A phenylalanine on a helix marks this site on PheA, the bifunctional chorismate mutase/prephenate dehydratase of Buchnera aphidicola, and aromatic side chains from a nanobody's CDR3 gather around it.

Target: MTLKNALLAFRNAINILDKNLINLLAKRKQLSLNIAHTKVKNNYPVRDIEREQMLLKNLTILGEKHFLNKKYIESLFSIILEDSVLTQKKWIKKYNLNKYKLEKISFLGSFGSYSHLAAQKYAKKHSKILTDKIYKNFSDVITSVEQQQSTYAILPIENQSSGLIIEVYKLLQKTPLFIIGNIYIHANHCLLAKKYTPILKIQKIYSHIQPFKQCSKFISLFPNWKLSNTTSTSEAIQHVAKENDNTIAALGNESYGELNKLEVIAKNISNKRNNITQFIILAQKKTYITNKKTHLKTIILISKKNENCEKIIRNILHKNKITLLKLKYYVTSKVLLEKIFFIEIENIYCIKHILKQFTIEIKCIKILGCF

Starting nanobody: QVQLVESGGGVVQPGRSLRLSCAASGFTFDDYSMGWYRQAPGKQRELVASIRVEGDSTDYAFSVKGRFTISRDNSKNTMYLQMNSLKPEDTAVYYCARGYSWGDQWYFTVWGQGTQVTVSS

The two are predicted to dock like this:
Amino acid sequence: MTLKNALLAFRNAINILDKNLINLLAKRKQLSLNIAHTKVKNNYPVRDIEREQMLLKNLTILGEKHFLNKKYIESLFSIILEDSVLTQKKWIKKYNLNKYKLEKISFLGSFGSYSHLAAQKYAKKHSKILTDKIYKNFSDVITSVEQQQSTYAILPIENQSSGLIIEVYKLLQKTPLFIIGNIYIHANHCLLAKKYTPILKIQKIYSHIQPFKQCSKFISLFPNWKLSNTTSTSEAIQHVAKENDNTIAALGNESYGELNKLEVIAKNISNKRNNITQFIILAQKKTYITNKKTHLKTIILISKKNENCEKIIRNILHKNKITLLKLKYYVTSKVLLEKIFFIEIENIYCIKHILKQFTIEIKCIKILGCF
Amino acid sequence: QVQLVESGGGVVQPGRSLRLSCAASGFTFDDYSMGWYRQAPGKQRELVASIRVEGDSTDYAFSVKGRFTISRDNSKNTMYLQMNSLKPEDTAVYYCARGYSWGDQWYFTVWGQGTQVTVSS
Repeated sequence: MTLKNALLAFRNAINILDKNLINLLAKRKQLSLNIAHTKVKNNYPVRDIEREQMLLKNLTILGEKHFLNKKYIESLFSIILEDSVLTQKKWIKKYNLNKYKLEKISFLGSFGSYSHLAAQKYAKKHSKILTDKIYKNFSDVITSVEQQQSTYAILPIENQSSGLIIEVYKLLQKTPLFIIGNIYIHANHCLLAKKYTPILKIQKIYSHIQPFKQCSKFISLFPNWKLSNTTSTSEAIQHVAKENDNTIAALGNESYGELNKLEVIAKNISNKRNNITQFIILAQKKTYITNKKTHLKTIILISKKNENCEKIIRNILHKNKITLLKLKYYVTSKVLLEKIFFIEIENIYCIKHILKQFTIEIKCIKILGCF
Repeated sequence: QVQLVESGGGVVQPGRSLRLSCAASGFTFDDYSMGWYRQAPGKQRELVASIRVEGDSTDYAFSVKGRFTISRDNSKNTMYLQMNSLKPEDTAVYYCARGYSWGDQWYFTVWGQGTQVTVSS
């Protein structure tokens, strides 16, 4: 064996040891993150000088048992400990920013309303914890996001039995907010009562007038029931849950009944099955860009006199081989034959080109969002 | 300011008719669903009738269906309640309300002062 071959072998061995040292330092850094989590949970300070000094003392004693210079070990672990403190401080700072800046979702309604359920469904779908903000009109819901008081708004745009929610579409024309998603809520009415309530003991039913109308066939099976109107189904559920009375029940949704510890006495009692409400989620342009992923469709608003507008829209889409997913409109003036169109198309990368064609033929166009 | 002002209440004999009016101001009337609520002494406020923004969809409480008719005149910013075949049970303060409705959802959050209707012999 030559001296050069022995030196090369020792250098290779050092390289292996250096890789192991780096691995151990990385593992130690991960434990520092776990410690930061524990410290914030118990409100402990990051820096504990007495602990750090004791640790250094113990490490120098250990190092001396392995024939390592005391000052060398002190210098080495002082660097490691300062990195650990910095790592923990950075982690806690990010945690505190996220804790105090929890995202809020605004909607019209009350706890237990279908808007509330839609907000919960959106939060769950996106693995979010959202603070609910309830407003008394749609304009305030939208304004809350425009003014950055909330991150998201959720609003209904269509109900299968009553059609377009024109009030919301009018607001969509004016707002700079973007549609970033949708949620579908099925109106599934249930008879809800306190646990262990026999259906034959029930004497009085609480609900809003619409569920009574929508469940009329089921209700007719019990002609002795007294019907009491409430201002909402969620109010009816809360009233039955609050009262210590096993002769009363509510008509409302199953999920809110379970949240209020009520039992489902009867399910699927609506006369009609498919009463679906579509909700949209609105956000600021910044949030829209940040949450952008693979998008399946684009929503466009078009305002123009009606005579050839639908034909022009369909022709432009066909010429550019763009799939029309949905076309809806409402009439703004019968005298002027004015309509406002809401169009869903497949996601496209040539949207500027399409906008130019629409602008030449149809002057008023607005992209409402992609999702 | 948003205002809803009810009128047309009074004292009438059973079997007679009254027409309530609600004059609206301070907002775009055509953008809202409207409703009539009533509150009898010692009872909770209850929905009587509602009319959607388009004017062609109406709903009635079971107790007034066939006797009461809700309507709206968007050109006058006014909603009406025609009450026929009045009964003593219809005695209440009647409130005009503004809000939203779709499907089985109704959110009426702006209210008038109310007008008294008394049905007595």

Structures and binding changes alike are computed, not measured, and reflect how a prediction model rates each variant's interface. Numbering runs sequentially along each chain rather than following an antibody scheme.

That phenylalanine is the target's F138, met at the start by the nanobody's Y100 and W102. The rest of CDR3 reaches target residues including Y114, S162, H189 and Q210.

The first design combines Y100M and Y107L in CDR3, and predicted affinity falls sharply. Y100 lay against the target's L108, N137, F138 and E167, and Y107 against its L108, G109 and S113. The mutant cannot be placed reliably. Losing the rings plausibly weakens this packing, but neither mutation can be blamed alone.

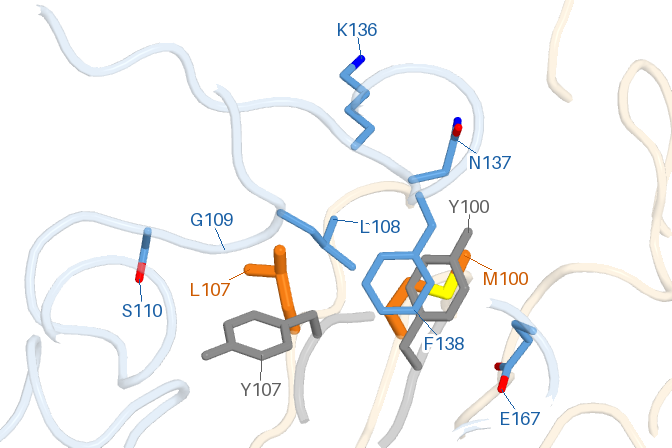
Y100M and Y107L near L108, F138 and E167, with old side chains gray, new ones orange and target residues blue. Only one of the repeated predictions is pictured each time, with dashes for its possible hydrogen bonds; the text follows the consensus of the predictions, so the two can differ.

Back on the starting sequence, Y107W with T109D raises predicted affinity. The larger ring keeps the tyrosine's partners and adds the target's S110. The aspartate stays against target K136 but trades a hydrogen bond to its backbone for one to N137. Either could help, and both are carried forward.

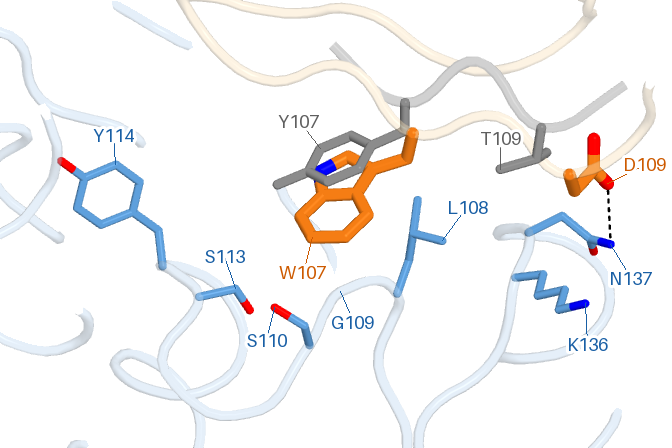
Y107W and T109D beside the target's L108, S110, K136 and N137.

E54I, in CDR2, leaves predicted affinity about level. The glutamate only grazed the target's I166, whereas isoleucine rests against it. That hydrophobic contact brings no evident net gain, so E54 stays.

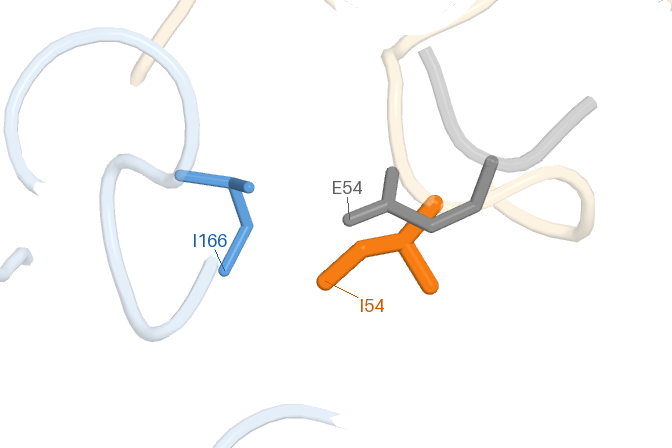
E54I next to the target's I166.

Predicted affinity rises with Q105E in CDR3, which is kept. Amide and acid both lie against the target's Y114, so local contacts do not explain it. The gain may come from a shifted pose, in which the backbones of nanobody D104 and W106 hydrogen-bond to target Q214 and Q210, respectively.

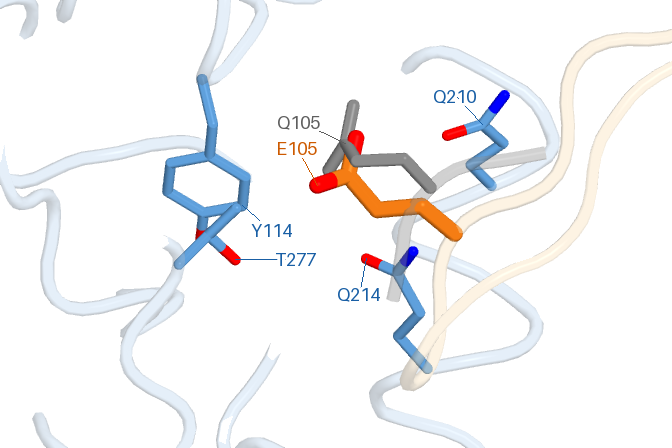
Q105E near the target's Y114, Q210 and Q214, with the old binder overlaid on the new pose.

V53G, in CDR2, makes little difference to predicted affinity and is set aside. Valine touched the target's I166 and E167, while glycine hardly reaches E167. The nanobody shifts, exchanging one salt bridge for another, and the valine's packing appears dispensable.

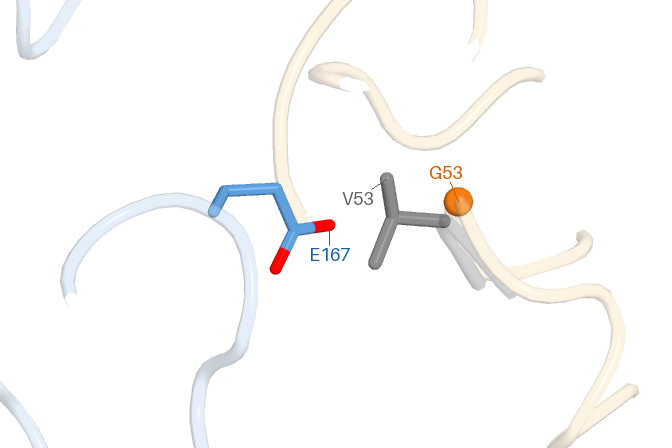
V53G by the target's E167, with the old binder overlaid on the new pose.

With W106D in CDR3, predicted affinity holds steady. Tryptophan leaned on the target's Q210 and K213; aspartate instead hydrogen-bonds to its H208 as the pose moves. A polar contact may compensate for lost bulk, but the best design so far keeps W106.

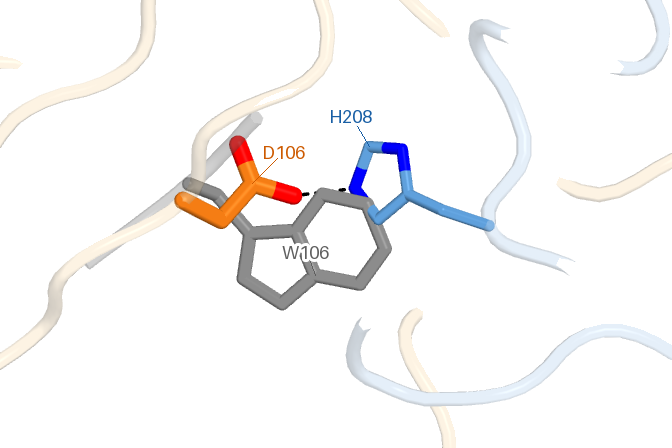
W106D by the target's H208, with the old binder overlaid on the new pose.

V53N leaves predicted affinity essentially unchanged. Asparagine gives up the valine's contacts with target I166 and E167 and finds no lasting partner. In the altered pose the nanobody's Y32 bonds to E167, perhaps offsetting the loss. Valine stays.

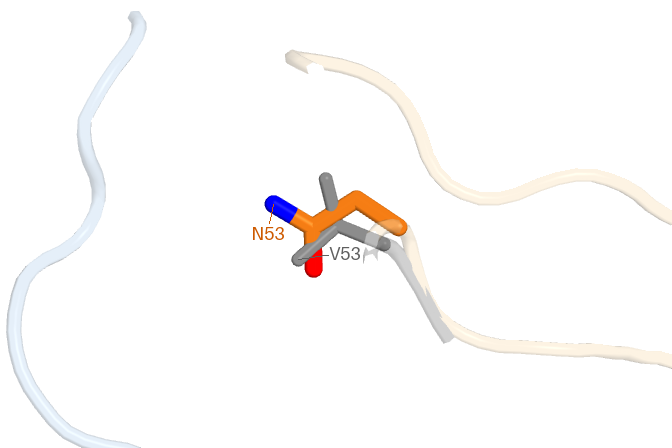
V53N, with the old binder overlaid on the new pose.

V53S lifts predicted affinity slightly and is carried forward. Serine loses the valine's contact with target I166 but hydrogen-bonds to E167 through both backbone and side chain. Its short hydroxyl seems to suit that carboxylate in a way glycine and asparagine do not. A salt bridge from nanobody D31 to target K170 disappears, which may limit the gain.

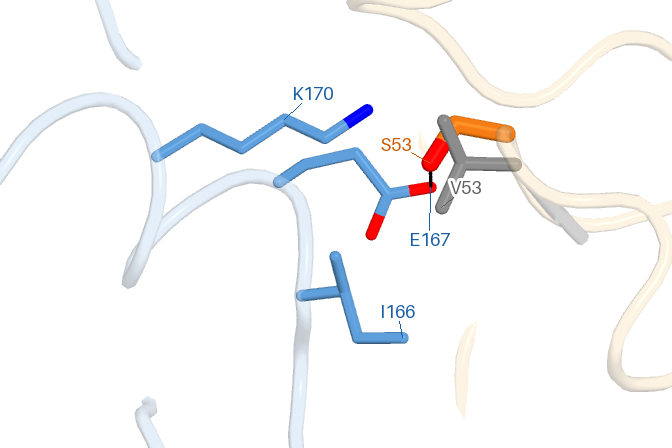
V53S among the target's I166, E167 and K170.

Predicted affinity scarcely moves with Y100N. Asparagine preserves the tyrosine's contacts with target L108, N137 and F138, including the hydrogen bond to the F138 backbone, and bonds to E167 where the ring lay against it. The pose shifts, but the ring itself appears replaceable. The best design so far retains Y100.

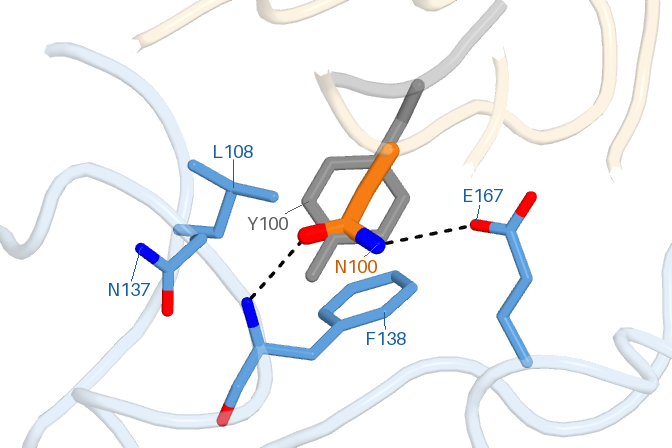
Y100N near the target's L108, N137, F138 and E167, with the old binder overlaid on the new pose.

In CDR1, D30W has no clear effect on predicted affinity and is not kept. Either residue bonds through its backbone to the target's K170. The indole adds contact with target K334, but a loop lysine may be too mobile to offer much.

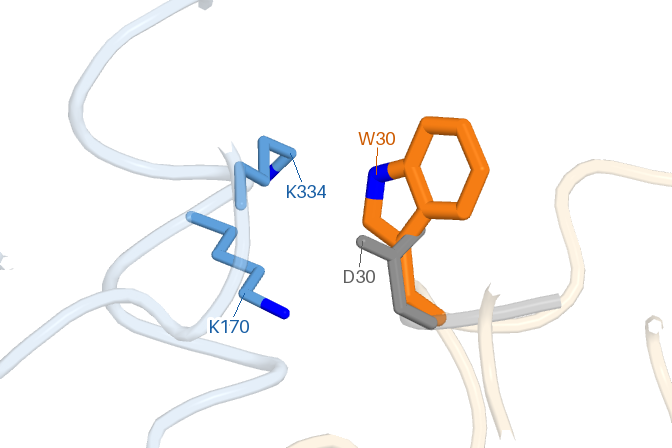
D30W beside the target's K170 and K334.

The next design carries W106Y, and predicted affinity rises. By this stage the tryptophan has no consistent hold on the target. Tyrosine settles against the target's H208 and Q210 and hydrogen-bonds to Q210, suggesting that a smaller ring with a hydroxyl fits this polar patch better. It joins the best design so far.

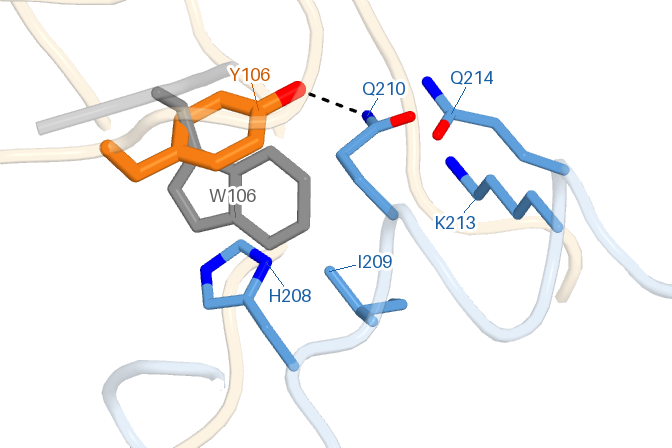
W106Y near the target's H208, Q210 and K213.

G103L, in CDR3, sends predicted affinity steeply down. The glycine backbone bonded to the target's S162; leucine loses that bond and presses against N159 and T277 instead. Next door, the nanobody's D104 loses its hydrogen bond to target H189. The loop probably cannot take this bulk without rearranging, and glycine remains.

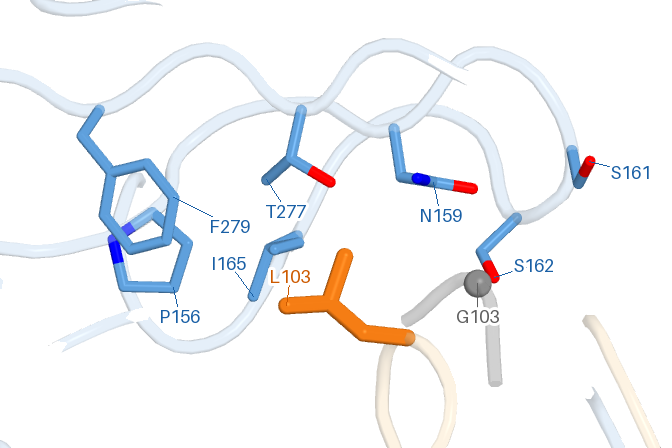
G103L among the target's N159, S162 and T277.

With E54Y, predicted affinity falls slightly. The glutamate by now forms a salt bridge with the target's K170 and hydrogen bonds with its S333. Tyrosine exchanges these for packing against target Y330 and V331 and a bond to the V331 backbone, apparently not quite an even trade. E54 is retained.

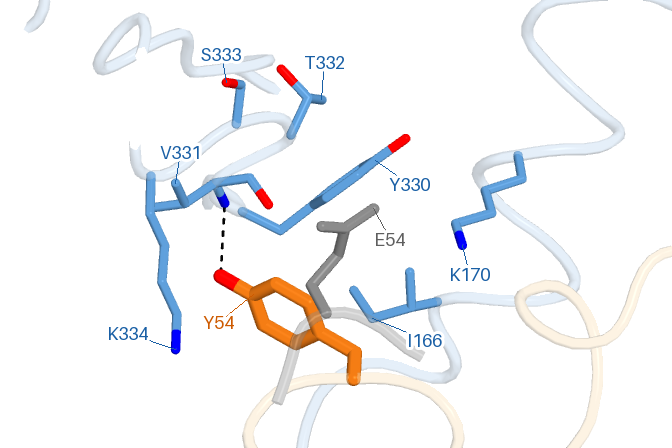
E54Y near the target's K170, Y330, V331 and S333.

The reversion W107Y leaves predicted affinity much the same, so tryptophan stays. Tyrosine still covers the target's L108 and G109, though not S110 or S113. This hints that T109D mattered more in the earlier pair, although the background has since changed.

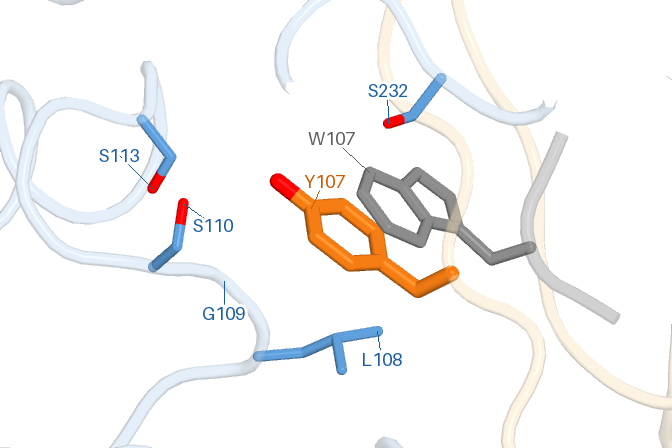
W107Y beside the target's L108, G109, S110 and S113.

The best design overall carries V53S, Q105E, W106Y, Y107W and T109D. Its interface is confidently modelled, and its predicted affinity is far above that of the start.

Final nanobody: QVQLVESGGGVVQPGRSLRLSCAASGFTFDDYSMGWYRQAPGKQRELVASIRSEGDSTDYAFSVKGRFTISRDNSKNTMYLQMNSLKPEDTAVYYCARGYSWGDEYWFDVWGQGTQVTVSS

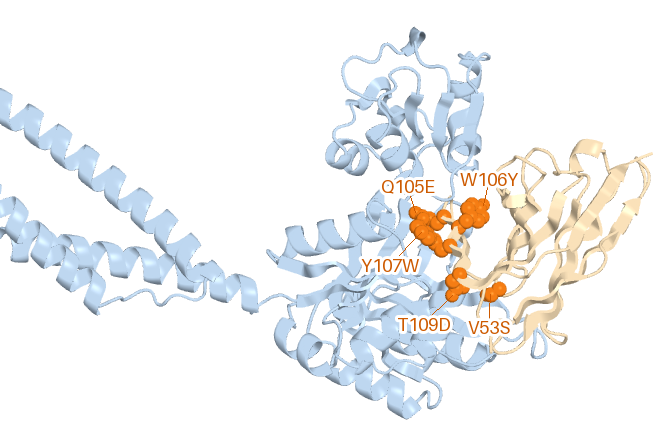
The final complex, with the target pale blue, the nanobody pale orange and mutated side chains as orange spheres.

The predictions favor an interface carried by CDR3. Nanobody Y100 and W102 cover the target's F138, and a ring at 107, tryptophan or tyrosine, lies over its L108 and G109. Asparagine can serve at 100, where it keeps the bond to the F138 backbone. Tyrosine is preferred at 106, facing target H208 and Q210, and glutamate at 105, against target Y114. Aspartates at 104 and 109 bond to the target's H189 and N137, respectively.

In CDR2, the predictions lean toward a small hydroxyl at 53 for the target's E167, with glutamate at 54 pairing with its K170, although isoleucine does as well there in an earlier background. Extra hydrophobic bulk at nanobody positions 30 and 54 earns nothing. Above all, they argue against a bulky replacement for G103, and against exchanging the rings at 100 and 107 together for aliphatic side chains.